# Editing a nanobody against a Paenibacillus transcriptional regulator

The target is a helix-turn-helix transcriptional regulator from Paenibacillus.

Target sequence: MNNNDDKGYTGVRIKEARELKRLAQEQVAVLVDTSVRHYQRIEAGQDIPNVILALEICRVLEIDPRDVEEWQDSSKRPRRRRSLE

Starting nanobody, numbered sequentially along the chain: QVQLQESGGGLVQAGGSLRLSCAASEHDSSTRAVGWFRQAPGKEREFVAAISVRHGNAYYADSVKGRFTISRDNAKRTQYLQMSSLKPEDTAVYYCAAREVGATGSLDEFFSYWGQGTQVTVSS

Computed backbone of the complex, before any changes:
Amino acid sequence: MNNNDDKGYTGVRIKEARELKRLAQEQVAVLVDTSVRHYQRIEAGQDIPNVILALEICRVLEIDPRDVEEWQDSSKRPRRRRSLE
Amino acid sequence: QVQLQESGGGLVQAGGSLRLSCAASEHDSSTRAVGWFRQAPGKEREFVAAISVRHGNAYYADSVKGRFTISRDNAKRTQYLQMSSLKPEDTAVYYCAAREVGATGSLDEFFSYWGQGTQVTVSS
């Protein structure tokens, strides 16, 4: 398992998936028909997209929406950050 | 099924301008983005520009940034590519394309509907 940093779990970050596809944020925003700023906030975990937009992002990036770290409950983020305990 | 028809291609001298148009045959509310690609002889087809249908943001290939402008008139279901400061390396067949909700494809081919292409030739 060499994609997604191989950190011992299946989580994926939107930014890493996009960079693997060699797509700019502006390209993804155009492809899924959202503003660049809204996409940037989604990628940063600051906005949660509606289900239609979330699925479109995942189709473009070829990722499973259930694995997207940015869309987990914020109380669950420590599973990716357990080394900070 | 949506059909796309390009127009406006032709022969132009280097430094000149040309405007391409692409009209869709019918409305399709599932269309998310429309754009332009080009293919020069002996080369792979490459992305030129795209614009999102509802939000109107545009993205350009680095090779055309600052010289080309994409726009769309949603009421006419038509996108335009205004090309300025044309160079001989811009010579290609230009294709318009549309991406629909739910479309799947390879990394570089997210667009599901394509026009037949229009030739642009830039002479030095």
């Amino acid at each position: 398992m060499n994609n997604n940093d191989d950190k011992g779990y299946t989580g994926v970050r939107i930014k890493e998936a996009r960079e693997l596809k060699r797509l700019a944020q502006e390209q993804v925003a155009v492809l899924v028909d959202t503003s660049v700023r809204h996409y940037q906030r989604i990628e940063a975990g600051q906005d949660i997209p509606n289900v239609i937009l979330a699925l479109e992002i995942c189709r473009v990036l070829e990722i499973d929406p259930r694995d997207v770290e940015e869309w987990q409950d914020s109380s669950k983020r420590p599973r990716r950050r357990r080394s900070l305990e | 099924q949506v059909q796309l028809q390009e127009s406006g291609g032709g022969l132009v001298q280097a430094g000149g301008s040309l405007r391409l148009s692409c009209a869709a045959s019918e409305h399709d509310s599932s269309t998310r983005a429309v754009g332009w690609f080009r293919q020069a002889p002996g080369k792979e087809r490459e992305f030129v520009a795209a614009i999102s249908v509802r939000h109107g943001n545009a993205y350009y290939a680095d090779s055309v940034k600052g010289r080309f402008t994409i726009s769309r008139d949603n009421a006419k279901r038509t996108q335009y590519l205004q090309m300025s400061s044309l160079k001989p390396e811009d010579t290609a067949v230009y294709y318009c394309a549309a991406r629909e909700v739910g479309a799947t494809g390879s990394l570089d081919e997210f667009f599901s509907y394509w026009g037949q292409g229009t030739q642009v030739t830039v002479s030095s």

All structures and outcomes here are computed predictions, and none has been tested by experiment.

## Design 1: Arg for Gly105, Tyr for Phe111

The binder's CDR3 takes arginine in place of Gly105 and tyrosine in place of Phe111. In the starting design, the first reference, Gly105 grazes target Glu62 and Phe111 rests against target Leu31.

According to the prediction, this variant binds better than the reference. Arg105 lightly contacts target Arg59 and Glu62, while Tyr111 stays on Leu31. A positive charge near Glu62 may help, though neither edit is tested alone. Both carry forward in the new reference.

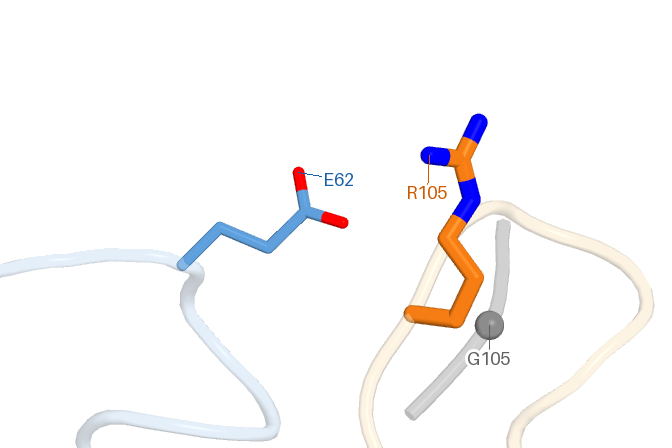
Arginine in place of Gly105 near target Glu62, with the old residue gray, the new one orange and the target blue. Only one of the repeated predictions is pictured each time, with dashes for its possible hydrogen bonds; the description keeps to bonds found in a majority of the models.

## Design 2: Tyr for Ser52

CDR2 receives tyrosine in place of Ser52, a small residue lying against target Val30 and Asp33.

The Tyr52 form is predicted to grip the target far less tightly. No reliable bound arrangement emerges, so its contacts are unknown. The ring is probably too large for the space that serine occupies. The reference stands.

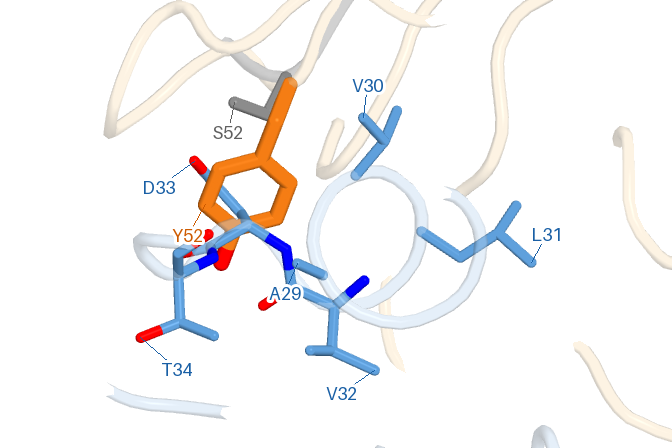
Tyrosine in place of Ser52, overlaid on the reference pose beside target residues Ala29 through Thr34.

## Design 3: Gln for Ala58, Asn for Ser106

This design has glutamine in place of Ala58 in CDR2 and asparagine in place of Ser106 in CDR3. The old residues only brush target Val30 and Glu62, respectively.

As modelled, the variant may well bind about as tightly as the reference. Gln58 still skims Val30, Asn106 has no lasting contact, and binder Ser52 gains a hydrogen bond to target Asp33. Both edited positions seem peripheral, and neither edit is kept.

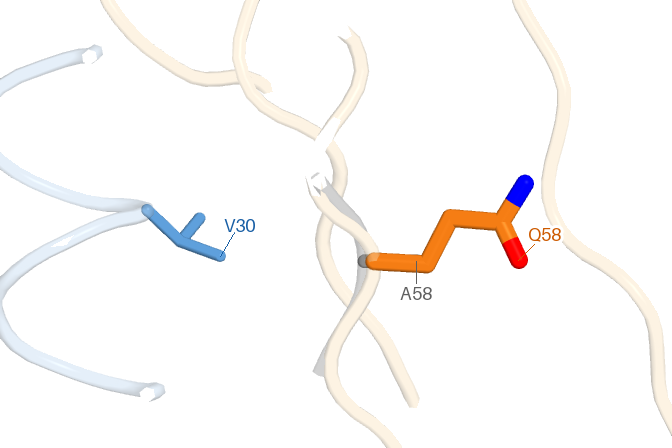
Glutamine in place of Ala58, beside target Val30.

## Design 4: Thr for Ala33, Gly for Ser52, Glu for Tyr59

CDR1 takes threonine in place of Ala33, while CDR2 takes glycine in place of Ser52 and glutamate in place of Tyr59. Ala33 touches target Val30, Ser52 touches target Val30 and Asp33, and Tyr59 covers target Ala24, Glu26 and Gln27.

With these edits, predicted binding is far looser, and the reference stays. The binder cannot be placed with confidence. Glutamate may be repelled by target Glu26, but either of the other edits could also be responsible.

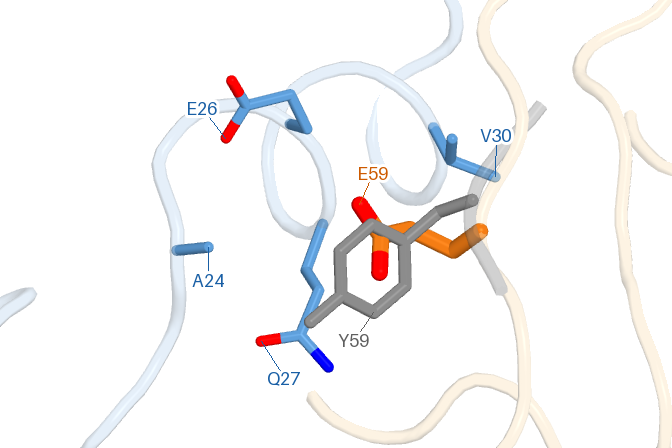
Glutamate in place of Tyr59, with target Ala24, Glu26, Gln27 and Val30.

## Design 5: Val for Asn57

The edit is valine in place of Asn57, a CDR2 residue that hydrogen-bonds to the backbone of target Thr34.

Computed binding improves over the reference. Val57 gives up that bond and settles against target Val30 and Val36. Covering these nonpolar side chains is plausibly worth more than a hydrogen bond for which water competes. This design becomes the reference.

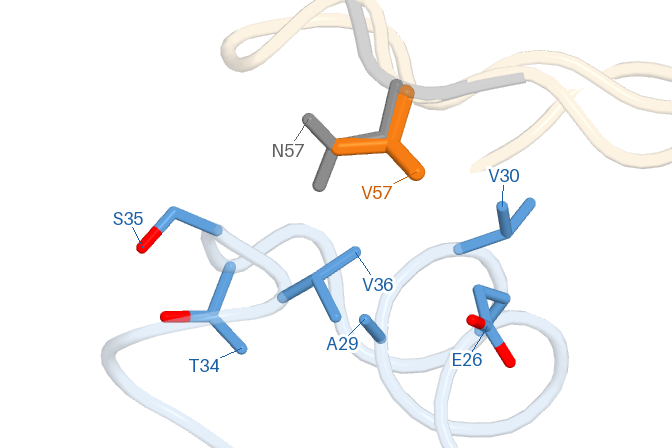
Valine in place of Asn57, with target residues including Val30, Thr34 and Val36.

## Design 6: Ala for Tyr59, Arg for Tyr111

The binder gets alanine in place of Tyr59 and arginine in place of Tyr111. In the current reference, these rings lie on target Gln27 and Leu31, respectively.

The pair is predicted to strongly disfavor complex formation and is dropped. Ala59 still touches Gln27, but Arg111 makes no stable contact, and binder Phe110 leaves target Val60. Binder Leu107 picks up contacts with Gln27 and Leu31, apparently too little to make up for the lost aromatic packing.

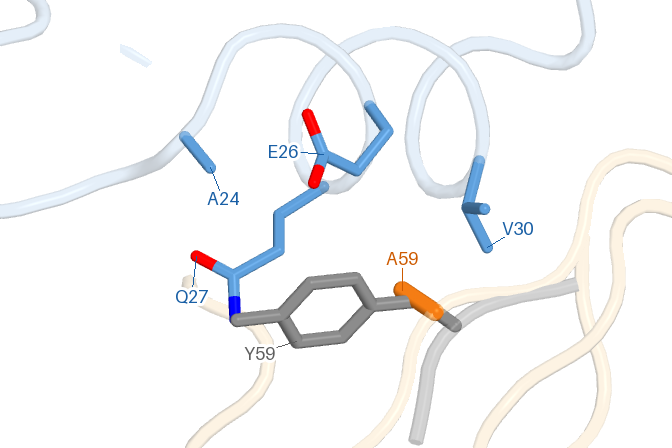
Alanine in place of Tyr59, with target Ala24, Glu26, Gln27 and Val30.

## Design 7: Arg for Phe110

Here CDR3 carries arginine in place of Phe110, whose ring sits against target Leu31 and Val60.

The prediction has this variant binding far worse than the reference, which is retained. Arg110 finds no consistent partner on the target. A charged side chain is costly to pull out of water, so it probably cannot replace a ring on this hydrophobic patch.

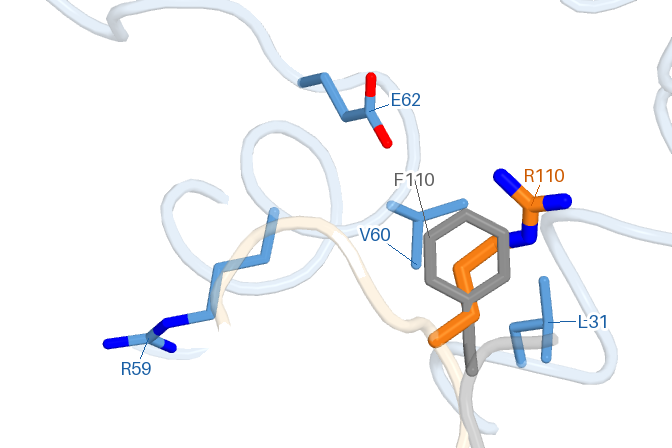
Arginine in place of Phe110, with target Leu31, Arg59, Val60 and Glu62.

## Design 8: Val for Ala50

This design puts valine in place of Ala50, a CDR2 residue just within reach of target Val30.

The Val50 form is expected to hold the target much less tightly and is set aside. It does pack against Val30, so the contacts alone do not explain the loss. One possibility is that the branched side chain crowds a space suited to a methyl group.

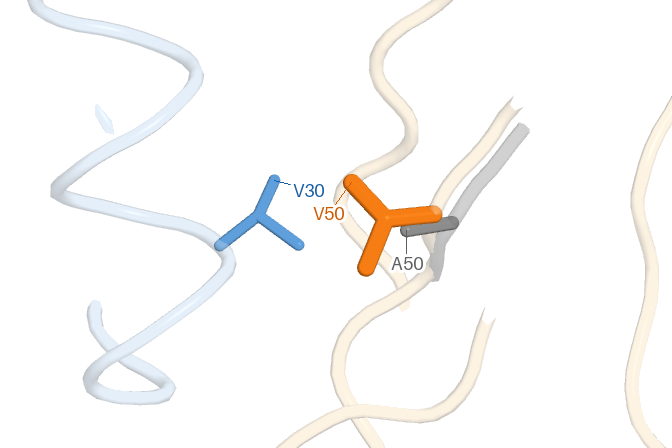
Valine in place of Ala50, beside target Val30.

## Design 9: Asn for Arg54, Val for Arg99, His for Glu100

The edits are asparagine in place of Arg54 in CDR2, with valine in place of Arg99 and histidine in place of Glu100 in CDR3. Arg54 touches target Asp33 and bonds to it through the binder backbone. Arg99 lies on target Leu31, hydrogen-bonds to its backbone and forms a salt bridge with target Glu56, which Glu100 only grazes.

Taken together, these edits are predicted to weaken binding greatly, and none is kept. Asn54 adds a hydrogen bond to Asp33, but Val99 retains only the Leu31 packing and His100 has no stable contact. Binder Arg105 also loses the salt bridge it makes with target Glu62 in the reference. The missing charge pairs are a likely cause, though no edit is isolated.

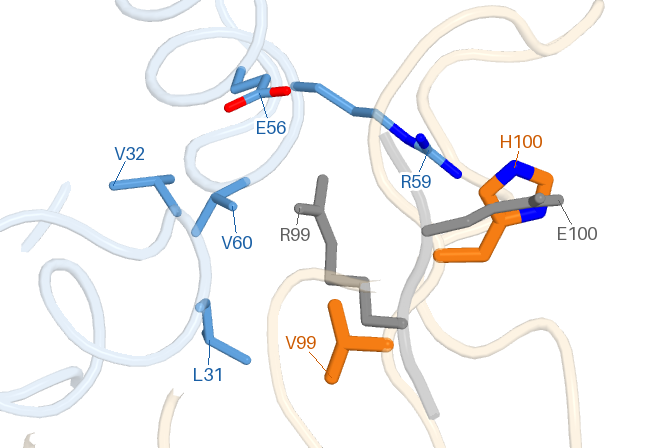
Valine in place of Arg99 and histidine in place of Glu100, with target residues including Leu31 and Glu56.

## Design 10: Thr for Val101, Ser for Gly102

CDR3 takes threonine in place of Val101 and serine in place of Gly102. Both old residues meet target Glu56, valine by packing and glycine through a backbone hydrogen bond.

With this pair, the modelled binder attaches more loosely, so the reference holds. Both new residues merely skim Glu56, with Ser102 also brushing target Arg59. The backbone bond disappears, as does the bridge from binder Arg105 to target Glu62. The loop may need a shape that glycine adopts more easily.

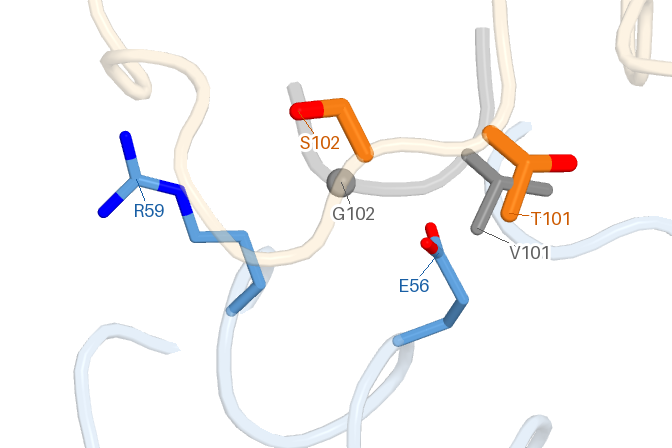
Threonine in place of Val101 and serine in place of Gly102, with target Glu56 and Arg59.

## Design 11: Gly for Ser52, Ile for Val57, Pro for Arg99

This design combines glycine in place of Ser52, isoleucine in place of Val57 and proline in place of Arg99. Ser52 and Val57 share target Val30 and reach target Asp33 and Val36, respectively, while Arg99 engages target Leu31 and Glu56.

Predicted binding deteriorates sharply, and the edits are discarded. There is no dependable pose to inspect. Proline cannot form arginine's salt bridge and may distort CDR3, but the CDR2 edits could contribute too.

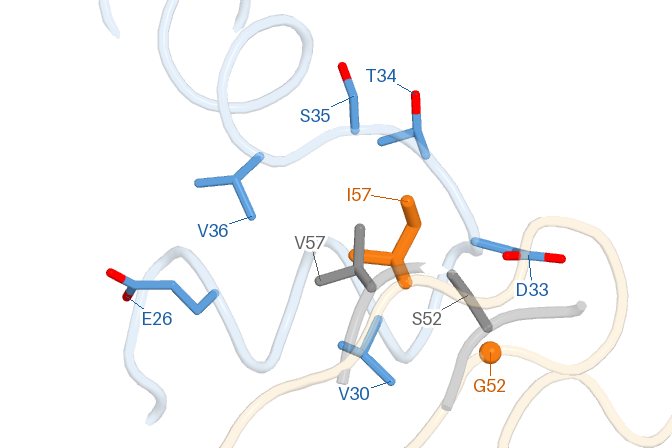
Isoleucine in place of Val57 and glycine in place of Ser52, with target residues including Val30, Asp33 and Val36.

## Design 12: Gly for Ala50, Asp for Tyr59, Phe for Arg99

The binder has glycine in place of Ala50, aspartate in place of Tyr59 and phenylalanine in place of Arg99. Ala50 grazes target Val30, Tyr59 rests on target Gln27, and Arg99 links target Leu31 and Glu56.

The combination is expected to disfavor complex formation heavily, leaving the reference in place. The bound arrangement is uncertain. Losing the charge at position 99 and bringing an acid near target Glu26 are both plausible costs.

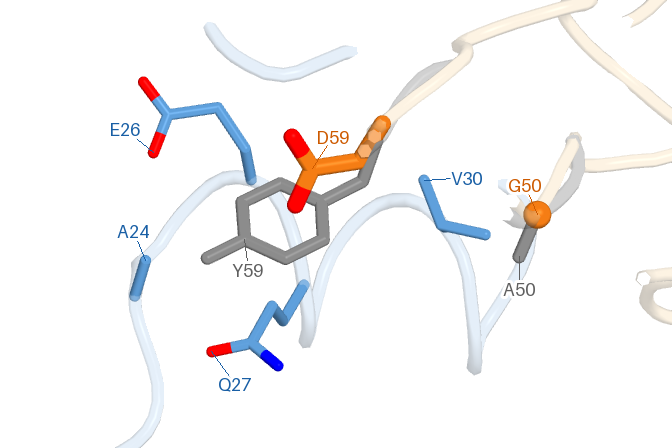
Aspartate in place of Tyr59 and glycine in place of Ala50, overlaid on the reference pose with target Ala24, Glu26, Gln27 and Val30.

## Design 13: Pro for Ser29, Tyr for His55

CDR1 gets proline in place of Ser29, which has no regular target contact, and CDR2 gets tyrosine in place of His55. The histidine lies along target Asp33, Thr34 and Ser35, bonding to Asp33 through both backbone and side chain.

According to the prediction, the variant binds much like the reference, and it is not adopted. Pro29 remains unengaged. Tyr55 keeps the packing and backbone bond but loses the side-chain bonds, perhaps offset by a new bond from binder Arg54 to the backbone of Asp33.

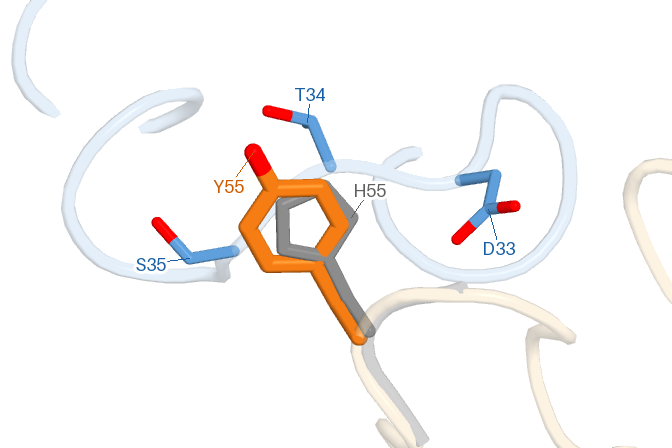
Tyrosine in place of His55, with target Asp33, Thr34 and Ser35.

## Design 14: Tyr for Ser52, Ile for Val101, Met for Phe110

The edits are tyrosine in place of Ser52, isoleucine in place of Val101 and methionine in place of Phe110. Ser52 contacts target Val30 and Asp33, Val101 meets target Glu56, and Phe110 covers target Leu31 and Val60.

This form has a far weaker predicted grip and goes no further. No trustworthy pose results. Tyr52 alone does similar damage in design 2, so it may be sufficient here, and the other edits cannot be judged.

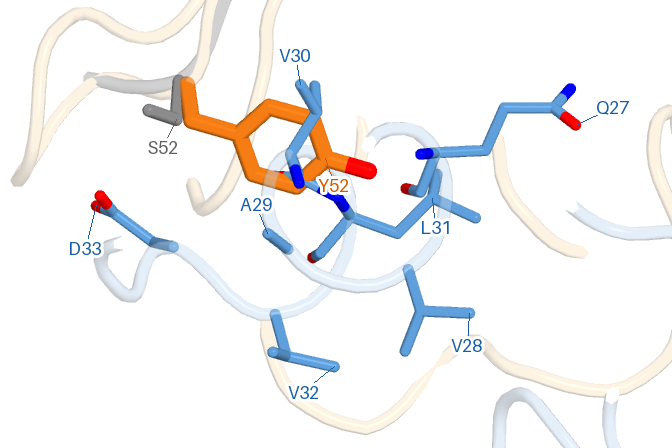
Tyrosine in place of Ser52, overlaid on the reference pose beside target residues Gln27 through Asp33.

## Design 15: Pro for Val57

CDR2 carries proline in place of Val57, which nestles against target Val30 and Val36.

Taken alone, this edit is expected to make binding less tight, so valine stays. Pro57 keeps those contacts and adds target Ala29, Thr34 and Ser35. Binder Val53 gains a backbone bond to target Asp33, while binder His55 leaves Ser35. The wider contact does not account for the result, but proline's rigid backbone may strain the loop.

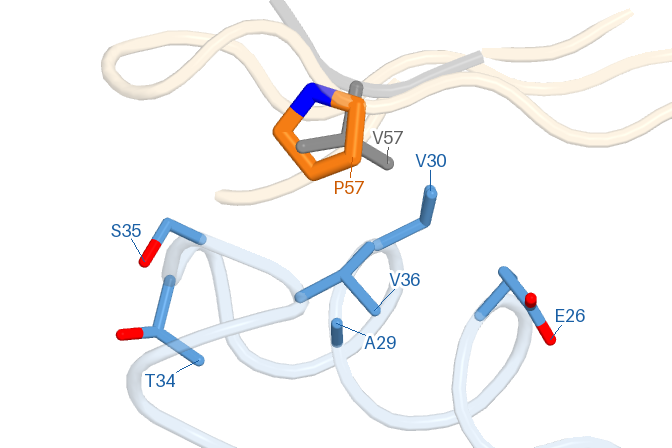
Proline in place of Val57, with target residues including Ala29, Val30, Thr34, Ser35 and Val36.

## Design 16: Tyr for His55, Leu for Val101

This design pairs tyrosine in place of His55 with leucine in place of Val101. His55 spans target Asp33 through Ser35, and Val101 leans on target Glu56.

With these edits, computed binding is about the same as for the reference, which remains. Leu101 preserves the Glu56 contact, suggesting room for a larger aliphatic side chain. Tyr55 again lacks histidine's side-chain bonds, while binder Arg54 gains one to the backbone of Asp33.

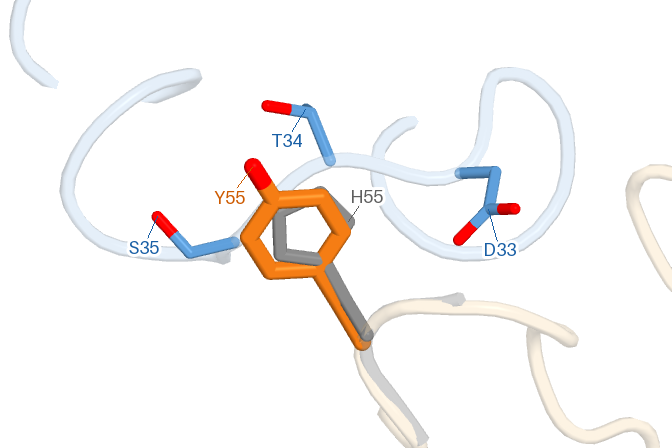
Tyrosine in place of His55, beside target Asp33, Thr34 and Ser35.

## Design 17: Lys for Arg32

CDR1 receives lysine in place of Arg32, which lies against target Asp33.

Modelled binding deteriorates versus the reference, so arginine is retained. Lys32 keeps both the charge and the contact, leaving the loss unexplained. Arginine's broad, flat end may simply fit this surface better.

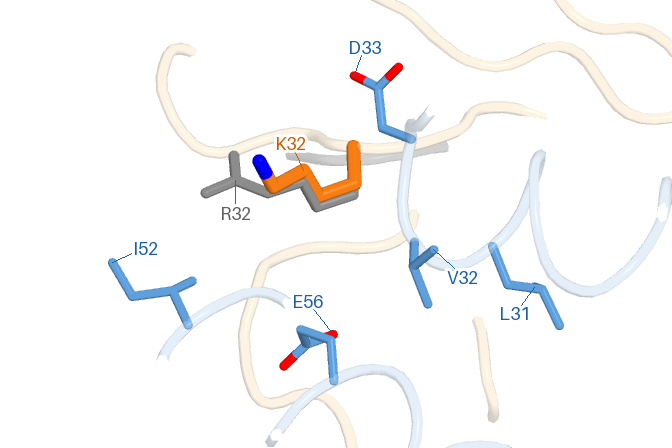
Lysine in place of Arg32, with target Leu31, Val32, Asp33, Ile52 and Glu56.

## Design 18: Ile for Thr31, Thr for Arg54, Tyr for His55

The binder takes isoleucine in place of Thr31 in CDR1, plus threonine in place of Arg54 and tyrosine in place of His55. Thr31 has no lasting target contact. Arg54 and His55 both touch and hydrogen-bond to target Asp33, and His55 extends over target Thr34 and Ser35.

These edits are predicted to favor complex formation, and all enter the new reference. Thr54 keeps the backbone bond to Asp33 and trades packing for a side-chain hydrogen bond. Tyr55 keeps its packing and backbone bond, and Ile31 stays unengaged. Since earlier Tyr55 designs change little, Thr54 is a plausible contributor, though it is never tested alone.

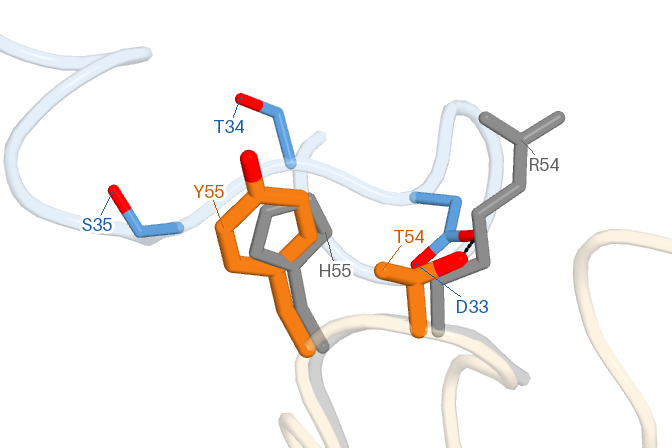
Threonine in place of Arg54 and tyrosine in place of His55, with target Asp33, Thr34 and Ser35.

## What this target wants from a binder

Design 18 is the best overall and is predicted to bind far better than the start. It carries Ile31, Thr54, Tyr55, Val57, Arg105 and Tyr111.

Final sequence: QVQLQESGGGLVQAGGSLRLSCAASEHDSSIRAVGWFRQAPGKEREFVAAISVTYGVAYYADSVKGRFTISRDNAKRTQYLQMSSLKPEDTAVYYCAAREVGATRSLDEFYSYWGQGTQVTVSS

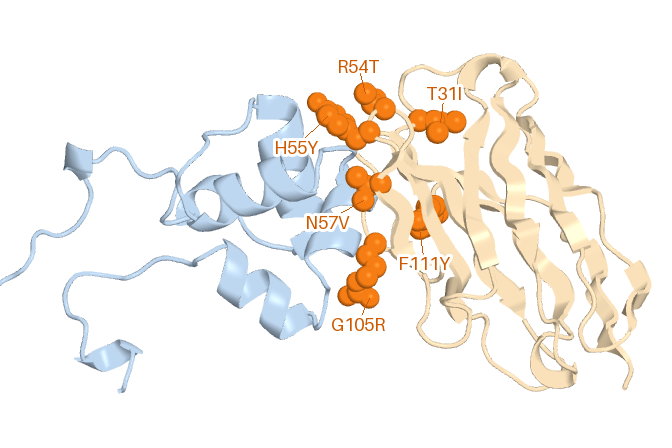
The final complex, with the target pale blue, the binder pale orange and side chains that differ from the start as orange spheres.

The predictions favor nonpolar cover for target Val30, Leu31, Val36 and Val60, supplied by binder Ala33, Val57 and aromatic rings at positions 110 and 111. Binder Tyr59 extends that cover over target Ala24, Glu26 and Gln27.

Around this patch, they favor partners for the target's acids. Binder Arg32, Ser52, Thr54 and Tyr55 surround target Asp33, with histidine also acceptable at position 55. Binder Arg99, Val101 and Gly102 meet target Glu56 with a salt bridge, packing and a backbone bond. Binder Arg105 pairs with target Glu62, despite the like charge of nearby target Lys21.

In the binder, the predictions argue most directly against extra bulk at positions 50 and 52, arginine at 110, proline at 57 and lysine at 32. On the weaker evidence of combined edits, they also favor keeping Tyr59, Arg99, Gly102 and the ring at 111.